Redesigning a nanobody against an NAD synthetase

The target is the NH(3)-dependent NAD(+) synthetase of Coprothermobacter proteolyticus: MNTAMEETQRIEQFLRKALVSERKHGYLIGVSGGLDSAVVLKLLVQAVGKENVLGLILPDRDTEKKSTTLARSLLEQEKVPYKVISMTPLLRHLGVYKDMPLFLLPTRGLKESIVRRFYNDYTKKLNKPVFFAQWEEPPTQLPYFYEGIAYYRIKHRVRMATLYYYAEKNDYLLVGCTNLSERLIGFYVKYGDDVCDVAPIAHLYKTEVRQLSEYLSVPEDIRNRPPSPDLIPGITDEYSLGINYETLDQILAGLEEGKTAEDLKQLFPADIVELVINQVKFTQKLEGKPYMLKRA

The starting binder is a nanobody of 124 residues: DVQLVESGGGLVQPGGSLRLSCAASGRTFSEYAVGWFRQAPGKEREFIGAISYSGDSTYYAVSEKGRFTISRDNSKNTLYLQMNSLRPEDTAVYYCAAEPGWFDLEDSSEYDYWGQGTLVTVSS

Co-folded model of the target and the binder:
Amino acid sequence: MNTAMEETQRIEQFLRKALVSERKHGYLIGVSGGLDSAVVLKLLVQAVGKENVLGLILPDRDTEKKSTTLARSLLEQEKVPYKVISMTPLLRHLGVYKDMPLFLLPTRGLKESIVRRFYNDYTKKLNKPVFFAQWEEPPTQLPYFYEGIAYYRIKHRVRMATLYYYAEKNDYLLVGCTNLSERLIGFYVKYGDDVCDVAPIAHLYKTEVRQLSEYLSVPEDIRNRPPSPDLIPGITDEYSLGINYETLDQILAGLEEGKTAEDLKQLFPADIVELVINQVKFTQKLEGKPYMLKRA
Amino acid sequence: DVQLVESGGGLVQPGGSLRLSCAASGRTFSEYAVGWFRQAPGKEREFIGAISYSGDSTYYAVSEKGRFTISRDNSKNTLYLQMNSLRPEDTAVYYCAAEPGWFDLEDSSEYDYWGQGTLVTVSS
């Protein structure tokens, strides 16, 4: 990555050029209260002005109140117009909340405790963190495994549909907030949070997004939060991955530099290196188009 | 759901002042931006101004600049409209309305919850 100043200028020029090239009036952004969307929001305001940005906050029943509060506070500080649109009625109508009977638990703390117990049990039975195991053949002894996968993935897809509806209503481009670390290991939902018109930080590792956040003066209470999709109580990015972003990004950067698995195993635990390398290879398959016959 | 009840309307002489209140009940009032609208007989609802959920931002219709002040007290779940230098053309039913965002504030269709209104009559 260039210096934070140089990289900010480069991204701002990219955002301005895309807007002109597509002949659109502005950018629509989903603001989660997390780091990545905060960095992208700051970049948008600096690139095209607050009046040409519309924020959406899309909470559901399981969204932590702090996420919504931080998202609102940031949008108000940046003087960006925004809407808050609850996803709960649509998700309830689809039956999503019945598949995971968390409503039987009286407090968020208890929900988080139970969810973490299931994740720990899955990790033991699958002999790897749940994120890496989700594409394996289902074990018959893991209750709620497929329901859990469907539970979190549908939330991203409902948000994607809502984001594009408002982008098109306003003749705006949808900006995405996925970073390079997430792209390389597939830590996104296909046809969900990976879908956008413009992806201004898709070339930056998570740790580099953190560096930009300091330069851009993103509030400390956002910068200091553990990264989380905030879709299932108690589950952060690093809890789901079983790897912190510093370690993940060093392995990924080593691969970019041409280091071998053997080189990386001298610096990091062998099982972690193998998980990351195998996931990078698998993720390349996920980026494919639908299977299609060629025209005869 | 949020329930909104306006109060403080009444008869006032031209040049006078009046403070309207909007009391909220139900869900957390502090999570909503609130707008004031008015409707004179036979006319469409007219936007007066809005205040953000925290109270830190206000936005006023150009025509009302300088005469009206919006404030909120989230500890009391109450919104206020202070109206000064009242004129006969300010005669209308005044409504408060709530939305969870801060977008297209003059468009009444953006507001999810509405009060029943309070009548203000400015007459000599």

The target site comprises helix residues K65, R72, S73, E76 and N170, strand residues L54, Y82, K83 and V84, and loop residues K79 and P81. Numbering is sequential along each chain, with no antibody scheme. Every structure and binding effect here is computed, not measured. The starting nanobody, our first running best, has no reliable placement on the target.

Trial 1. What happens with S57→R in the binder's CDR2 loop and F103→Y in its CDR3?

Prediction: The pair is expected to make no difference. Despite an added positive charge and a ring hydroxyl, the binder finds no dependable position, and the start remains the running best.

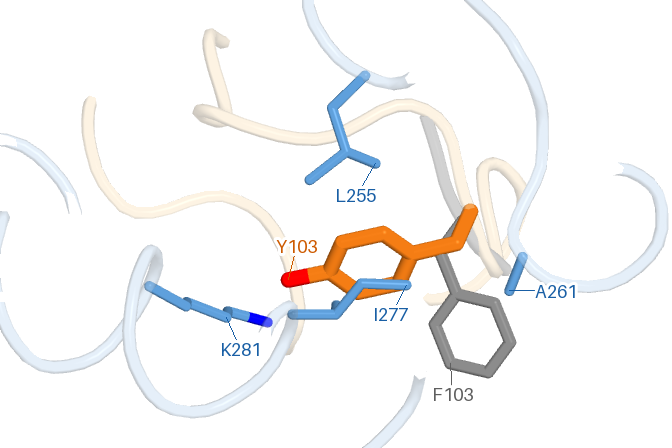
F103→Y near target L255, A261, I277 and K281, with the old side chain superimposed in gray, the new one in orange and target residues in blue. These views use one predicted model apiece and draw its polar contacts as dashes; the description keeps to bonds found in a majority of the models.

Trial 2. What if F103→Y comes with A33→G in CDR1?

Prediction: Modelled binding stays just as poor. Glycine allows more backbone freedom, but no trustworthy contacts emerge.

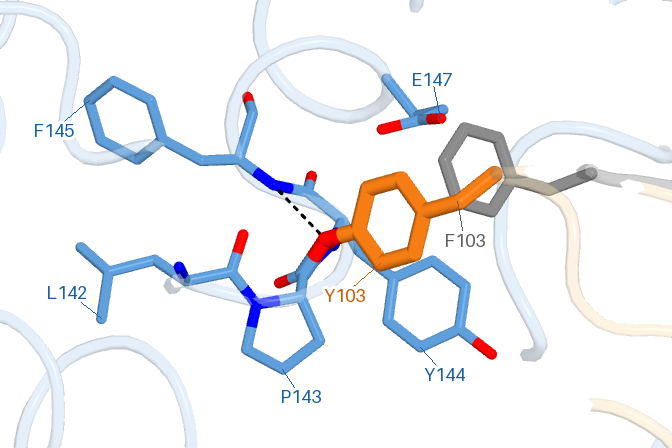
F103→Y with target L142, P143, Y144, F145 and E147.

Trial 3. How about F103→Y with Y32→D in CDR1?

Prediction: No gain is expected. Trading an aromatic ring for a small acid leaves the binder's placement uncertain.

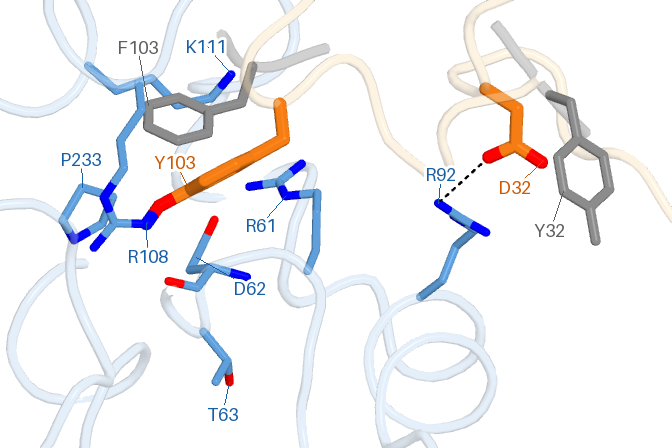
Y32→D and F103→Y with target residues including R61, D62, R92 and R108.

Trial 4. What does F103→Y do alongside E106→T, also in CDR3?

Prediction: Predicted affinity is equally poor. The loop sheds a negative charge without settling onto the target, so the start is retained.

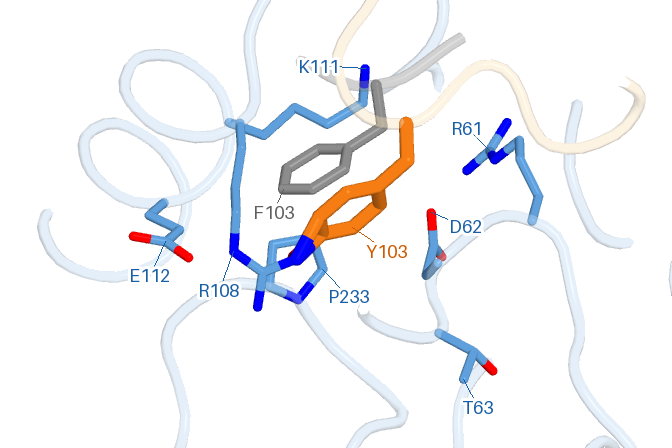
F103→Y with target residues including R61, R108, K111 and E112.

Trial 5. What comes of pairing F103→Y with A33→S?

Prediction: Predicted affinity rises sharply, and both substitutions enter the running best. The binder now has a defined position, in which its Y103 rests against target L54 and K83 and hydrogen bonds to target N170. Tyrosine suits such a spot, offering a ring to leucine and the lysine's carbon chain, and a hydroxyl to a polar neighbour.

Binder S33 makes no lasting contact with the target. Since Y103 was not enough with its earlier partners, serine may influence the loops indirectly, but the credit belongs to the pair.

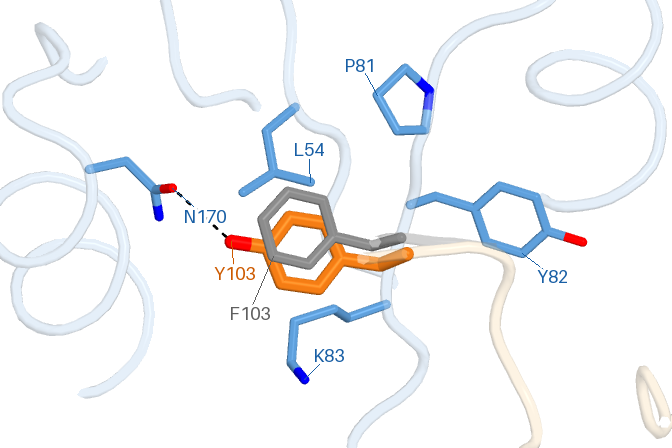
F103→Y with target L54, P81, Y82, K83 and N170.

Trial 6. What follows from the reversal S33→A together with W102→Y in CDR3?

Prediction: The combination is expected to hurt badly and is dropped. In the running best, W102 lies against target Y82, and their backbones share a hydrogen bond. The variant loses its reliable placement. A smaller ring may cover Y82 less well, though the two substitutions cannot be separated here.

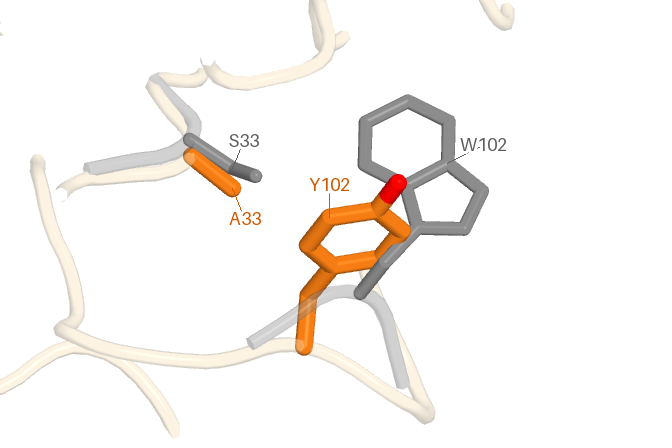
The binder's W102→Y and S33→A, with no target residue near enough to draw.

Trial 7. What about S33→A with S108→A in CDR3?

Prediction: Predicted affinity probably falls, so the running best stands. Neither serine holds the target steadily, yet the binder's position becomes uncertain without the two hydroxyls. Direct contacts do not explain this.

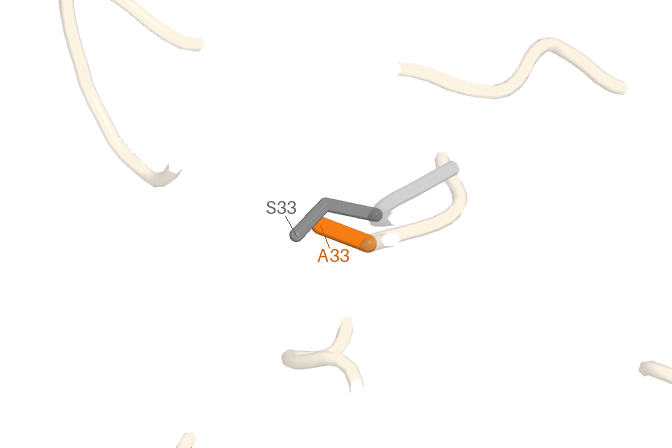
The binder's S33→A, with no target residue within drawing range.

Trial 8. And S33→A with D107→T in CDR3?

Prediction: This is predicted to be very harmful, and it is set aside. Binder D107, like S33, has no stable target partner, but the defined placement disappears again. S33→A is the common thread in trials 6 to 8, although none of them tests it alone.

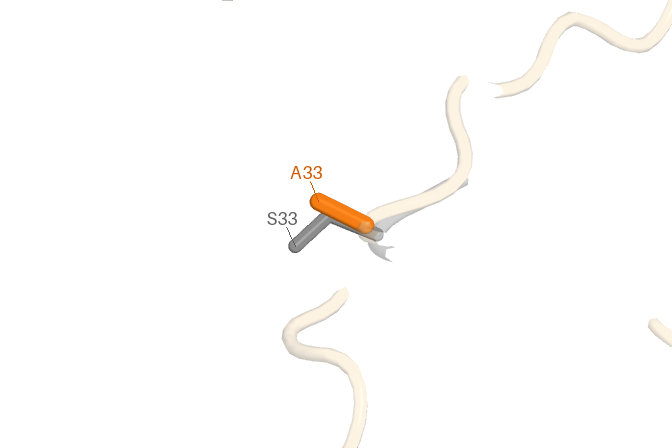
S33→A after superimposing the binders, with no target residue close by.

Trial 9. What is the effect of D56→E in CDR2 with P100→E and D112→R in CDR3?

Prediction: The set is expected to help, and all three are carried forward. Binder P100 leaned on target V84 and hydrogen bonded through its backbone to target R72. E100 keeps the V84 contact and forms a salt bridge with R72, its carboxylate complementing the arginine's positive charge. Elsewhere, binder E31 gains a salt bridge to target K65.

Binder R112 only grazes V84, where D112 had no steady contact. D56 brushed target E76, and E56 now puts a negative charge close to that acid, which is normally unfavorable. The salt bridges are a plausible source of the gain, but no substitution is isolated.

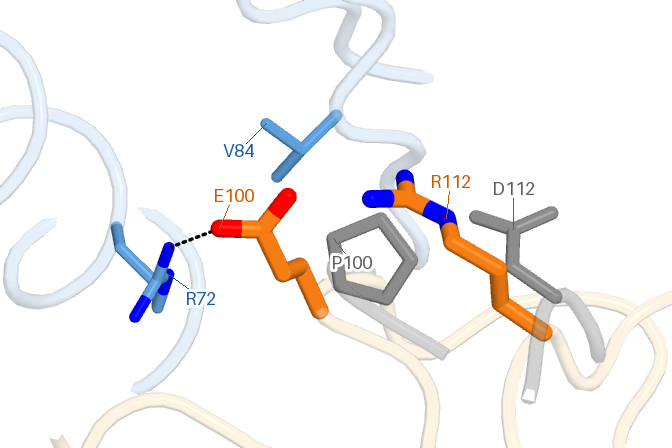
P100→E and D112→R with target R72 and V84.

Trial 10. What does E99→Q do in CDR3?

Prediction: It is predicted to be harmless but no improvement, and is not kept. The neutral amide gives up the glutamate's faint contact with target V84. Binder E56 gains packing and a backbone hydrogen bond with target E76, while binder E31 loses a backbone hydrogen bond to target R72. These shifts may offset each other.

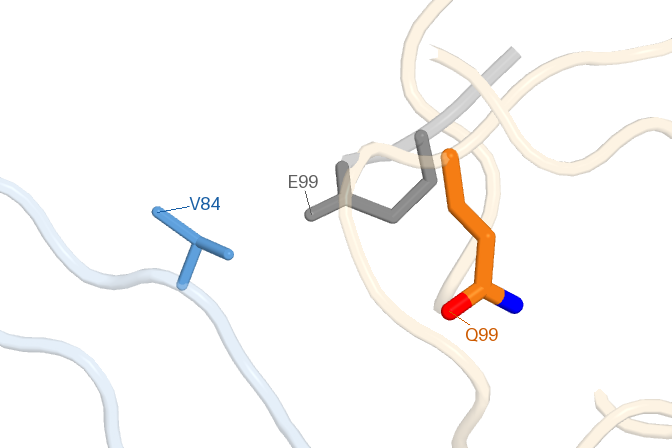
E99→Q with target V84.

Trial 11. How does R27→F in CDR1 fare?

Prediction: Predicted affinity rises, and F27 joins the running best. Neither side chain touches the target consistently, so contacts leave the gain unexplained. Replacing a flexible, charged residue with an aromatic ring might alter how CDR1 sits.

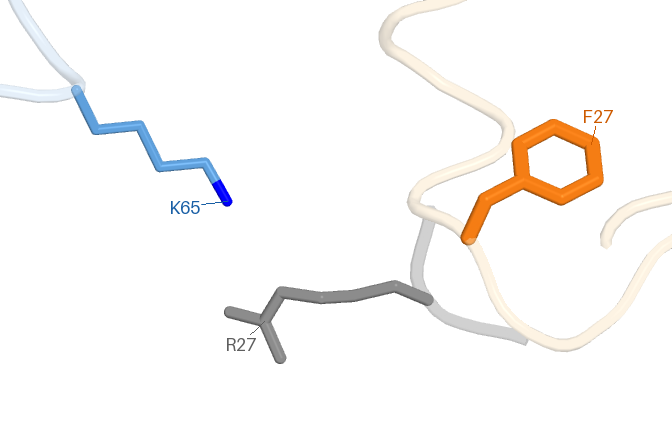
R27→F with target K65.

Trial 12. What happens with E100→D in CDR3?

Prediction: Predicted affinity falls steeply, so E100 stays. The glutamate bridged to target R72 while resting on V84; with aspartate, the whole binder lacks a dependable position. Aspartate has the same charge but one less methylene. Because uncharged proline also supported a defined interface, the likely lesson is that fit against V84 and R72 matters beyond charge alone.

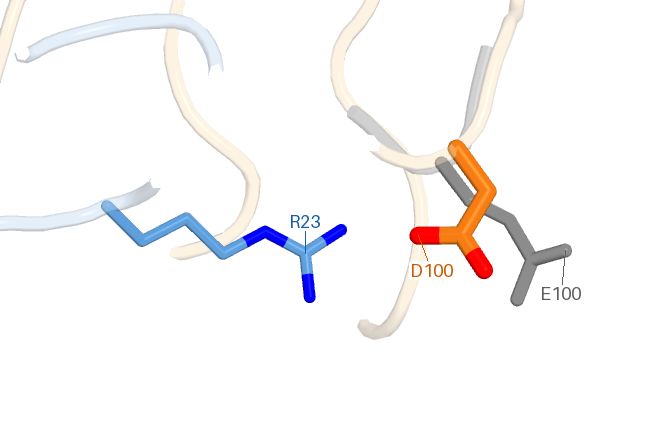
E100→D with target R23, the old binder superimposed on the new.

Trial 13. What about S30→D in CDR1?

Prediction: Little change is expected, and the running best keeps S30. Neither residue has a steady target partner. Hydrogen bonds appear from binder Y53 to target E76 and from binder S57 to target K79, a reminder that added bonds need not raise predicted affinity.

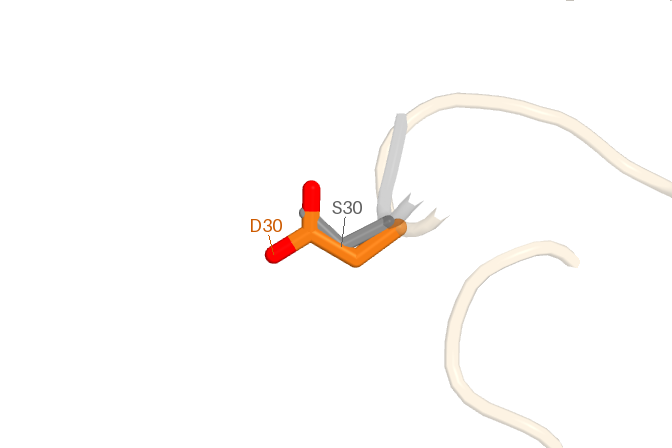
The binder's S30→D, with no target residue near enough to show.

Trial 14. What if E99→Q is combined with Y111→F, both in CDR3?

Prediction: The pair is predicted to be helpful and becomes part of the running best. Q99 again loses the light touch on target V84, and position 111 makes no lasting target contact with either ring. However, binder E100 gains a backbone-to-backbone hydrogen bond with V84, while binder E31 loses its backbone bond to target R72.

CDR3 may now lie better along the target strand. E99→Q alone was neutral before F27 was introduced, which points to Y111→F or the combination without settling the matter.

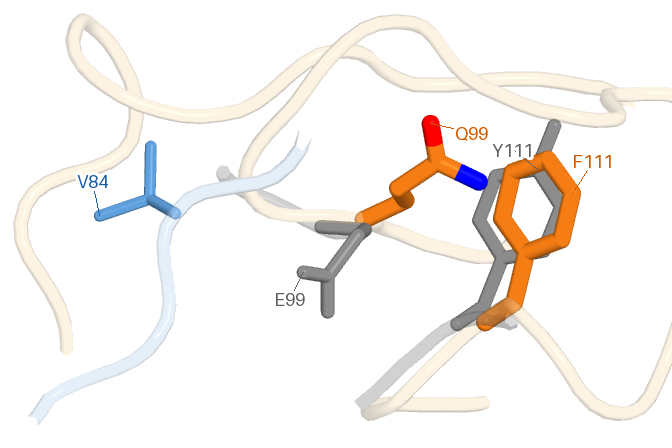
E99→Q and Y111→F with target V84.

Trial 15. What does Y53→H do in CDR2?

Prediction: It is expected to hurt a great deal, and Y53 is retained. The tyrosine lies against target R72 and E76 and hydrogen bonds to the backbone of target S73. Histidine still touches R72 and E76, but bonds to E76 instead of S73. Meanwhile, binder S52 and S54 lose their hydrogen bonds to E76, and binder E31 stops packing against R72. The shorter ring probably cannot reach S73 and may disturb the polar network around E76.

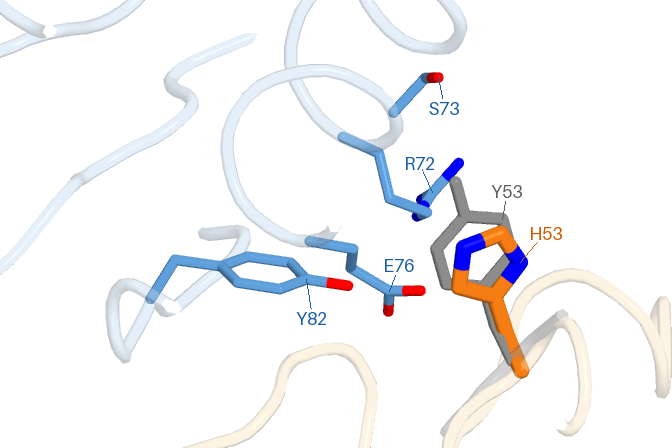
Y53→H with target R72, S73, E76 and Y82.

Trial 16. What does S33→A do on its own?

Prediction: It is predicted to be harmless, with no gain, so S33 remains. Neither residue contacts the target steadily. Serine is dispensable in this background; it may have mattered more in the earlier interface, or the partner substitutions may have caused the losses in trials 6 to 8.

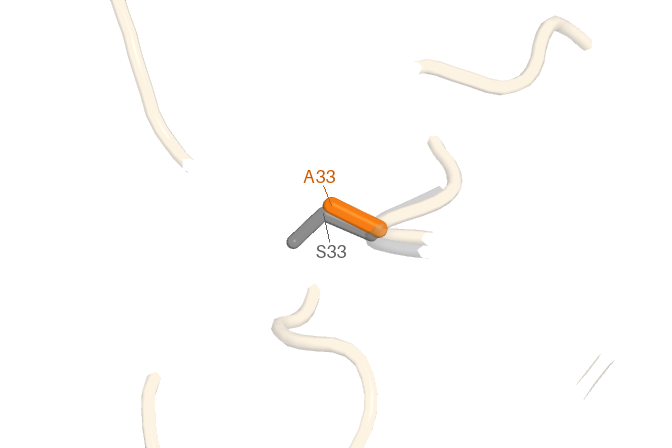
The binder's S33→A, with no target residue close enough to appear.

The best design overall comes from trial 14 and carries R27→F, A33→S, D56→E, E99→Q, P100→E, F103→Y, Y111→F and D112→R. Its predicted binding is far better than the starting nanobody's, though the modelled interface is only moderately confident.

Its sequence is: DVQLVESGGGLVQPGGSLRLSCAASGFTFSEYSVGWFRQAPGKEREFIGAISYSGESTYYAVSEKGRFTISRDNSKNTLYLQMNSLRPEDTAVYYCAAQEGWYDLEDSSEFRYWGQGTLVTVSS

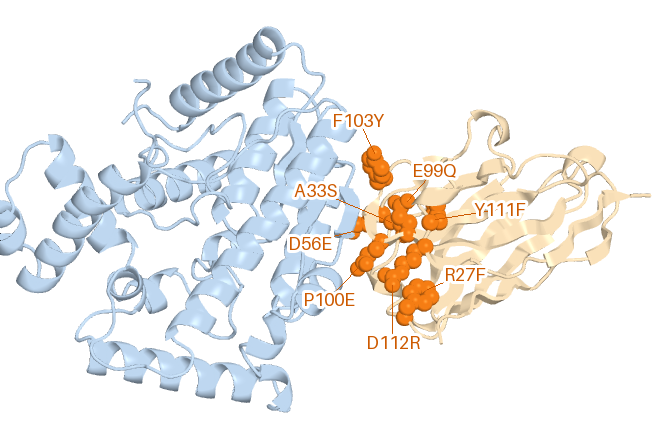
The final complex, with the target in pale blue, the binder in pale orange and side chains that differ from the start as orange spheres.

Against this target, the predictions favor a CDR3 that follows the strand from Y82 to V84, with backbone hydrogen bonds from binder W102 to Y82 and binder E100 to V84. They favor glutamate at 100 to reach target R72, a large aromatic at 102, and tyrosine at 103 to meet target L54, K83 and N170, although the last two were never varied alone. Binder E110 adds an untested salt bridge to K83.

On the neighbouring helix, the favored arrangement has binder Y53 across target R72 and E76, the small hydroxyl side chains of binder S52 and S54 bonding to E76, and binder E31 against R72. Positions without steady contacts are also worth exploring, as F27 shows. The substitutions the predictions most clearly warn against are the seemingly conservative shortenings at the centre of the interface, E100→D and Y53→H.